Shaping a nanobody against an archaeal SUI1 homolog

A binder for this site on the archaeal protein translation factor SUI1 homolog has to cover hydrophobic side chains that lie among acidic ones, across both loops and helices. Burying the former is usually favorable, while burying the latter without a polar partner is costly.

The target sequence is: MAEDLFGLPGETDVFEEIAKSEQKIKVTTATRRYGKKITVVQGFDKHVDVKGVCKQLKQELACGGTVKGDTIELQGDHQKKIKPILVRLGFSESAITD

The starting nanobody (VHH) is: ELQLVESGGGLVQAGGSLTVSCAASGDISIYDLLGWSRQAPGKERELVAEIARNWYIYYADTVKGRFTISRDNAKNTLYLQMNSLKPEDTAMYYCAASRRVPGGIETHWGQGTQVTVSG

Co-folded model of the target and the binder:
């Protein structure tokens, strides 16, 4: 029976699950209608709160954006800014390709 | 010392929805695990939902699909959206923040907010 950092018994150790997962987060750009650039962030593990991550990215970048499945689309070309922000949000730098 | 204050509890009819919030006095982004637990009268405190520093989420089976944990690091706030509430969800709901430190684990608990589901 696993216990979490709160000392409560649980059926799943969240940190063991994170250690077993191998995320390959990919940051790219794409061009949409009328030549507008978007930034695409994808490859999150299925247990990640992608909507929460998207909200933090939108706040940090002061831009619009949406979640489609496990993919974040942000208005504008922010490709160079994404990795530092994700690292501050707790993602491993080695798991991010931009 | 980090202080956690829950709010948003109350009385709700079965099938209804409620959001509880946990306001932190400091930076929640430095904690390895944030979460919600609950304790009903005469029962032991049980885990409800957890969200890790890297946004990885876990739910207890009894709430999966009905409850949604979320966090806003800019506001230092943790949320629990509870939908399709049942009388069995009646409990005091506690938020917690925990991190590994030299010499052990540092854990902070709120004082709780009461959720009562009538039905």
């Amino acid at each position: 029976m696993a216990e979490d950092l709160f000392g409560l018994p649980g059926e799943t150790d969240v940190f063991e699950e994170i250690a077993k997962s191998e995320q390959k987060i990919k940051v790219t750009t794409a061009t949409r209608r009328y030549g507008k650039k978007i930034t695409v962030v994808q490859g999150f593990d299925k247990h990640v709160d992608v909507k929460g991550v998207c909200k933090q990215l939108k706040q940090e970048l002061a831009c619009g954006g949406t979640v489609k499945g496990d993919t974040i689309e942000l208005q504008g070309d922010h490709q160079k800014k994404i990795k530092p922000i994700l690292v501050r949000l707790g993602f491993s730098e080695s798991a991010i390709t931009d | 010392e980090l202080q956690l204050v829950e709010s948003g509890g109350g009385l709700v009819q079965a099938g209804g929805s409620l959001t509880v919030s946990c306001a932190a006095s400091g930076d929640i982004s430095i904690y390895d695990l944030l979460g919600w637990s609950r304790q009903a009268p005469g029962k032991e405190r049980e885990l409800v939902a957890e969200i890790a520093r890297n946004w990885y989420i876990y739910y207890a089976d009894t709430v999966k699909g009905r409850f949604t944990i979320s966090r806003d690091n800019a506001k230092n706030t943790l949320y629990l959206q509870m939908n399709s509430l049942k009388p069995e969800d009646t409990a005091m709901y506690y938020c917690a923040a925990s991190r590994r430190v030299p010499g052990g684990i540092e854990t902070h608990w709120g004082q709780g907010t009461q959720v009562t589901v009538s039905g």

All structures and binding effects here are computed, and none is measured in a laboratory. Residues are numbered sequentially along each chain, without an antibody numbering scheme.

At the start, the binder's CDR1 and CDR3 loops gather around target L5 and F6. Its CDR2 makes backbone hydrogen bonds with target H47 and D49 and sets W55 against target G52, V53, Q56 and L89. Each candidate is built on the best design so far, the current lead, and compared with it.

The first candidate combines R53->N in CDR2 with S98->Y in CDR3. R53 rests on target G90, while S98 touches target L5 and F6 and hydrogen-bonds to the L5 backbone. With these replacements, predicted affinity falls sharply. No reliable bound structure emerges, so crowding by the larger tyrosine is only a guess.

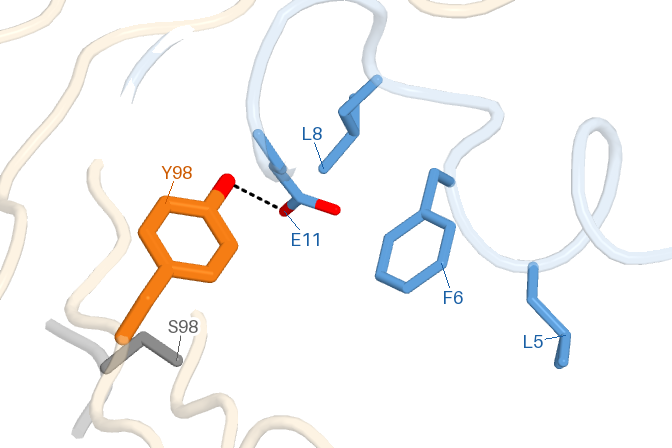
S98->Y is shown near target L5 and F6, with the old side chain gray, the new one orange and target residues blue. Each close-up shows one of several predicted models, with close polar atoms joined by dashes; the discussion ignores those that don't recur across predictions.

Next come N54->W and Y56->M in CDR2. N54 touches target G90, and Y56 lies against target E17, I18, D45 and H47, hydrogen-bonding to the histidine. The pair is a large loss for predicted binding. The binder's placement is uncertain, though methionine lacks the ring and hydroxyl that tyrosine uses here.

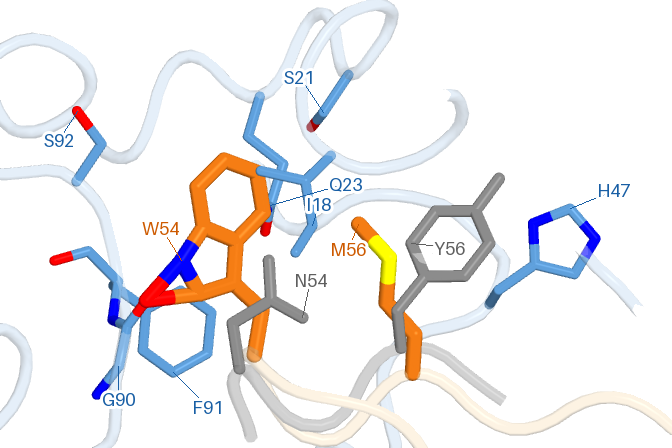
N54->W and Y56->M are shown near target I18, H47 and G90.

G35->L in CDR1 and A96->Y in CDR3 enlarge two residues near target F6, which G35 grazes and A96 contacts. With both, the binder is predicted to rank below the current lead. The complex cannot be modelled with confidence, but there may be little spare room around F6.

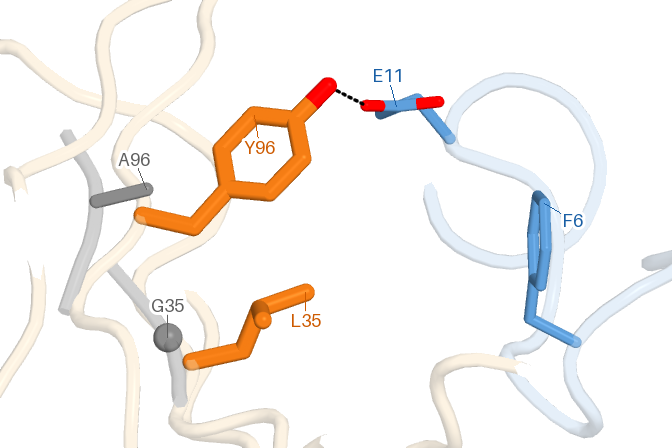
G35->L and A96->Y are shown with target F6 and E11.

S98->G and I105->N both alter CDR3 beside target L5, where S98 bonds to the backbone and I105 makes a nonpolar contact. The binder ends up binding far better in the prediction, and this candidate becomes the current lead. G98 only brushes target L5 and F6, while N105 keeps the L5 contact and hydrogen-bonds to the backbone of target D4. In CDR2, R53 shifts onto target L89, and N54 gains a backbone hydrogen bond to L89 as W55 loses its own bond there. A smaller residue and a new polar contact may let the binder settle differently, but neither replacement can be credited alone.

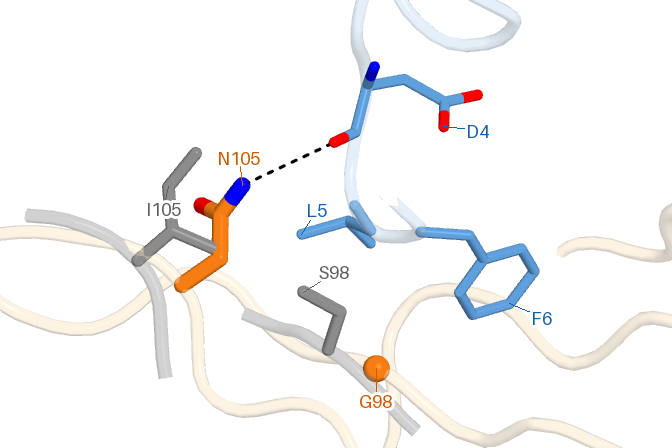
S98->G and I105->N are shown beside target D4, L5 and F6.

On this new lead, N54->S and Y56->L are tried. N54 bonds to target L89 and touches G90 and F91, while Y56 now covers target V14, E17, I18 and H47, still bonded to H47. Computed affinity drops steeply. S54 touches target I18 instead, and L56 keeps several neighbors but no hydrogen bond, suggesting that packing alone cannot replace the lost bonds.

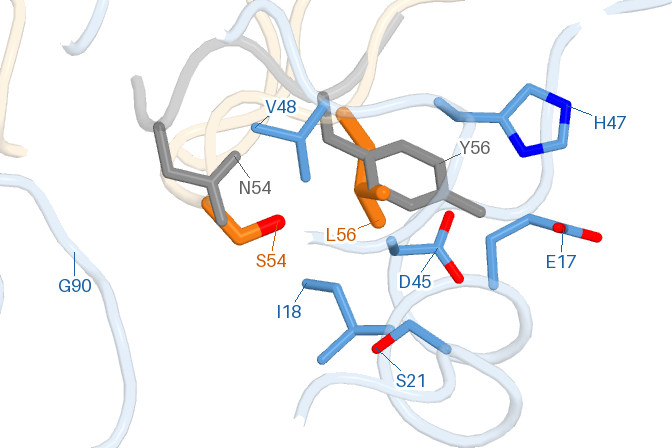
N54->S and Y56->L are shown with target I18, H47 and G90.

Y56->R and N105->R put positive charges in place of the residues bonded to target H47 and D4. The change is a heavy loss for modelled binding. Yet R56 forms salt bridges with target E17 and D45, and R105 keeps the D4 bond. Exposed charge pairs may not repay the loss of the tyrosine's contacts and of the bond from binder N54 to target L89.

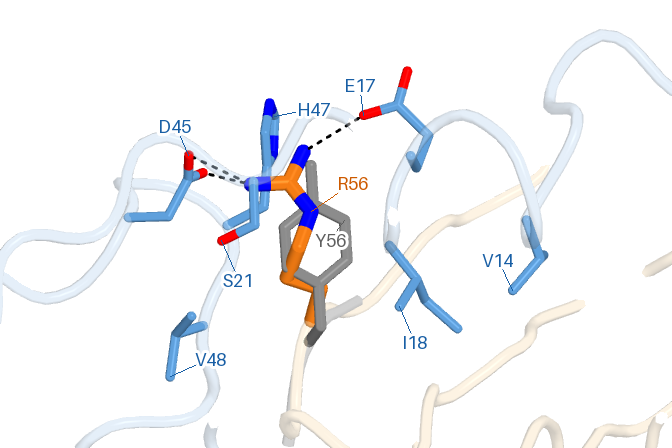
Y56->R is shown among target E17, D45 and H47.

L33->D in CDR1 replaces a leucine lying against target L5, F6 and V14, and Y58->E in CDR2 replaces a tyrosine on target T12. This candidate is expected to rank far below the current lead. It has no dependable bound model, but added acids plausibly suit neither the hydrophobic patch nor its acidic surroundings.

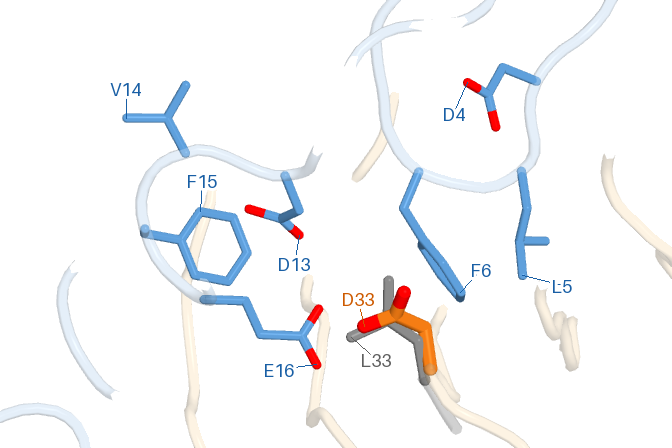
L33->D is shown near target L5, F6 and V14.

L33->M keeps the residue facing that patch nonpolar, while R53->D reverses the charge beside target L89. The binder ends up with much weaker predicted binding. Without a trustworthy placement, the effects of the more flexible methionine and the reversed charge remain unexplained.

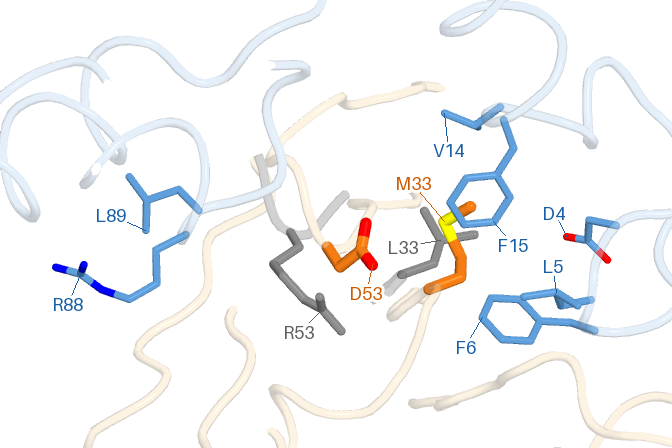
L33->M and R53->D are shown with target F6, V14 and L89.

The same positions, facing the patch around target F6 and target L89 respectively, take aromatic rings through L33->Y and R53->Y. Predicted affinity declines greatly. Y33 adds a hydrogen bond to the target L5 backbone and Y53 meets target F15 and G90, but binder N54 loses its bond to L89. The rings may gain local contacts at the expense of the overall fit.

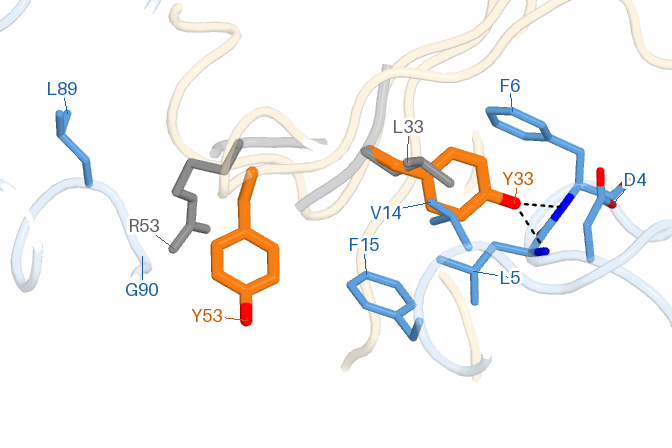
L33->Y and R53->Y are shown with target L5, F15 and G90.

R53->L removes the arginine on target L89, and A97->I enlarges a CDR3 residue that just reaches target F6. Together they are a large loss for computed binding. L53 contacts target F15 and I18, and I97 still hardly meets F6. These contacts do not explain so large an effect.

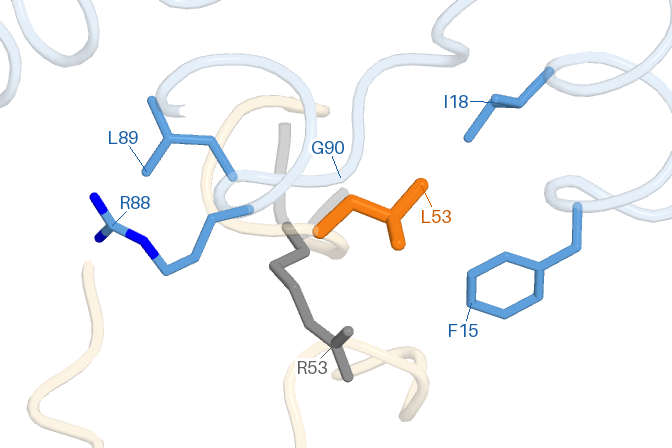
R53->L is shown near target F15, I18 and L89.

E50->L replaces a CDR2 acid that touches target F6 and lies near the like-charged target E11. It comes with Y56->T, which shortens the residue spanning target V14 to H47. In the model, this binder ranks well below the current lead. L50 contacts target F6 and V14, but T56 reaches only H47, so lost coverage may outweigh any relief from repulsion.

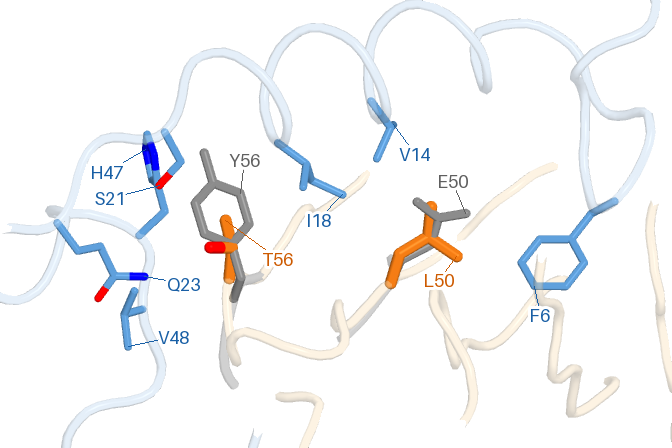
E50->L and Y56->T are shown with target F6, V14 and H47.

Y56->V and A96->G trim the tyrosine bonded to target H47 and the alanine on target F6. The binder is predicted to bind much worse. Both new residues make only glancing contact, and binder N54 loses its bond to target L89. The smaller residues probably leave gaps.

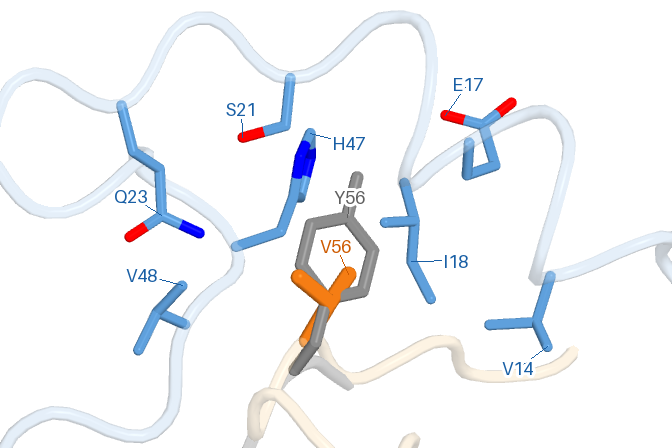
Y56->V is shown near target Q23, H47 and V48.

L33->I moves a branch point in the side chain facing target L5, F6 and V14, and E50->S shortens the acid near target F6 and E11. Modelled affinity falls. I33 trades target V14 for F15, S50 scarcely reaches V14, and binder N54 again loses its L89 bond. Shape may matter more here than removing a like charge.

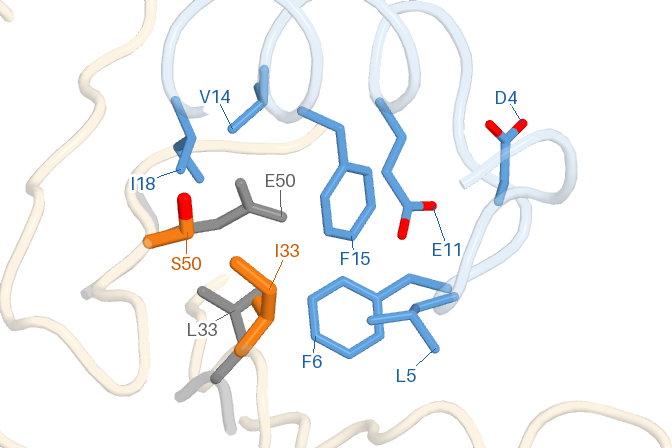
L33->I and E50->S are shown with target F6, E11, V14 and F15.

L34->F changes a CDR1 residue that skims target F6, and N54->Y changes the backbone partner of target L89. The pair is a major loss for predicted binding. No convincing complex results, so it is unclear whether either ring disturbs the interface or the nanobody's own loops.

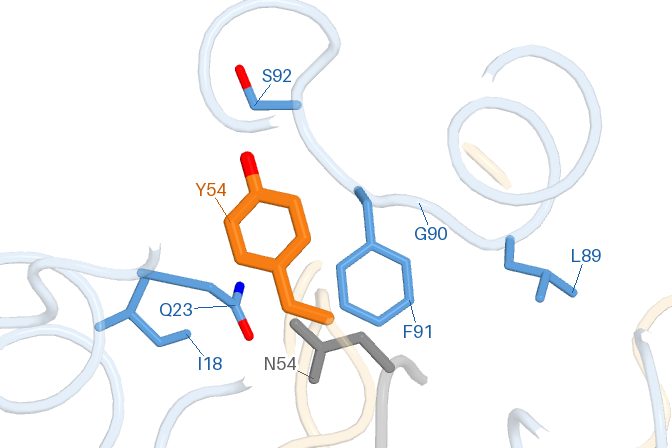
N54->Y is shown beside target L89, G90 and F91.

E50->W puts a large ring in place of the acid on target F6, and R99->V alters a CDR3 residue at the fringe of target L5. The prediction places this binder below the current lead. W50 reaches target F6, V14, E17 and I18, and V99 stays peripheral. However, binder N54 and N105 lose their bonds to the target backbone, which may cost more than the added packing returns.

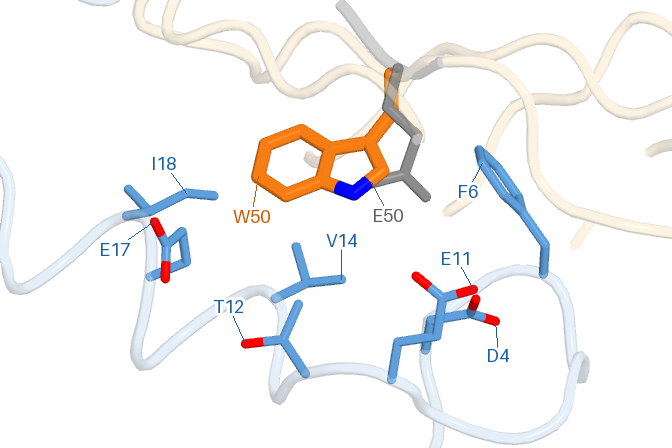
E50->W is shown among target F6, V14, E17 and I18.

Y56->G removes the side chain bonded to target H47, while I57->W enlarges its neighbor, which pairs with the H47 backbone and touches target D49. Computed binding ends up far weaker. The bound arrangement is uncertain, but a flexible glycine beside a bulky tryptophan could unsettle that backbone pairing.

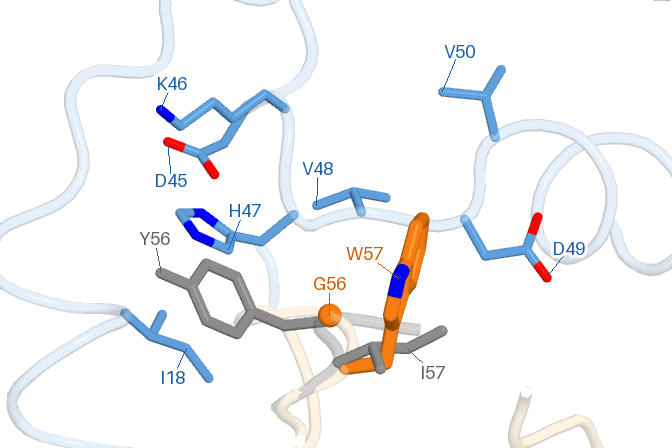
Y56->G and I57->W are laid onto the earlier design's pose near target H47 and D49.

Y56->T returns, again replacing the ring on target V14, E17, I18 and H47, now with R100->F at a CDR3 residue touching target F15. Predicted affinity drops a long way. F100 contacts target L5 and F15, while T56 touches I18 and H47 without a hydrogen bond. Threonine fares poorly with two different partners, which points to the missing tyrosine without proving it responsible.

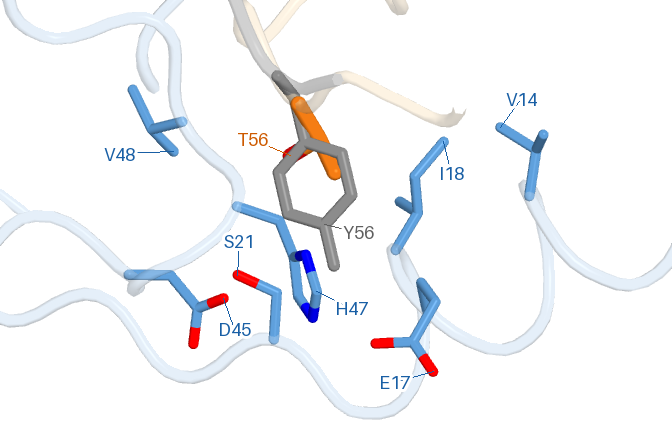
Y56->T is shown near target E17, I18 and H47.

W55->F and Y58->R change two CDR2 aromatics. W55 sits against target D49, G52, V53, Q56 and L89, and Y58 rests on target T12. The pair is a large gain for predicted binding and gives the new current lead. F55 keeps those contacts, and the backbone bond to D49, with a smaller ring. R58 hydrogen-bonds to the target T12 backbone, touches V14 and forms a salt bridge with E17. Binder Y56 and N73 also gain hydrogen bonds to target E17 and Q56, respectively. Adding a complementary charge while preserving aromatic packing is a plausible reason, though the two contributions cannot be separated.

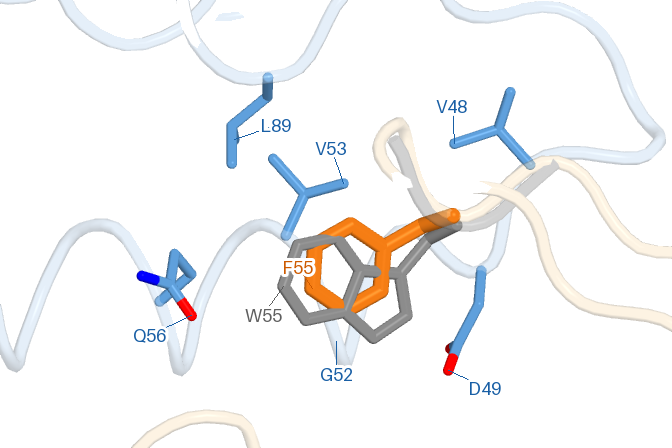
W55->F is shown against target D49, G52, V53, Q56 and L89.

This candidate is the best overall, carrying S98->G, I105->N, W55->F and Y58->R, and is predicted to bind far better than the start.

Its sequence is: ELQLVESGGGLVQAGGSLTVSCAASGDISIYDLLGWSRQAPGKERELVAEIARNFYIRYADTVKGRFTISRDNAKNTLYLQMNSLKPEDTAMYYCAAGRRVPGGNETHWGQGTQVTVSG

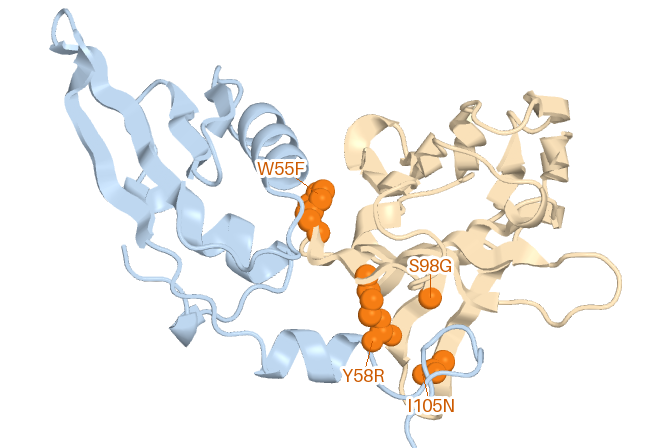
The final complex shows the target in pale blue and the binder in pale orange, with side chains that differ from the start as orange spheres.

For this target, the predictions favor a CDR2 held by backbone hydrogen bonds from binder positions 54, 55 and 57 to target L89, D49 and H47. They favor an aromatic ring at 55, where phenylalanine suffices, and tyrosine at 56, which combines broad packing with hydrogen bonding. Every candidate that replaces Y56 or N54 ranks far lower, although each carries a second replacement. Arginine at 58 appears well placed to meet target E17.

Around target L5, F6, V14 and F15, the favored binder keeps leucine at 33, small residues at 35, 96 and 98, and asparagine at 105. That asparagine's bond to target D4 is absent from the final model, so the bond itself may be dispensable.

The predictions argue against adding acids, crowding target F6 or replacing binder R53, and no candidate that removes binder E50 improves, despite its acidic neighbors. Extra contacts and salt bridges look most useful when the existing CDR2 packing and backbone bonds survive alongside them.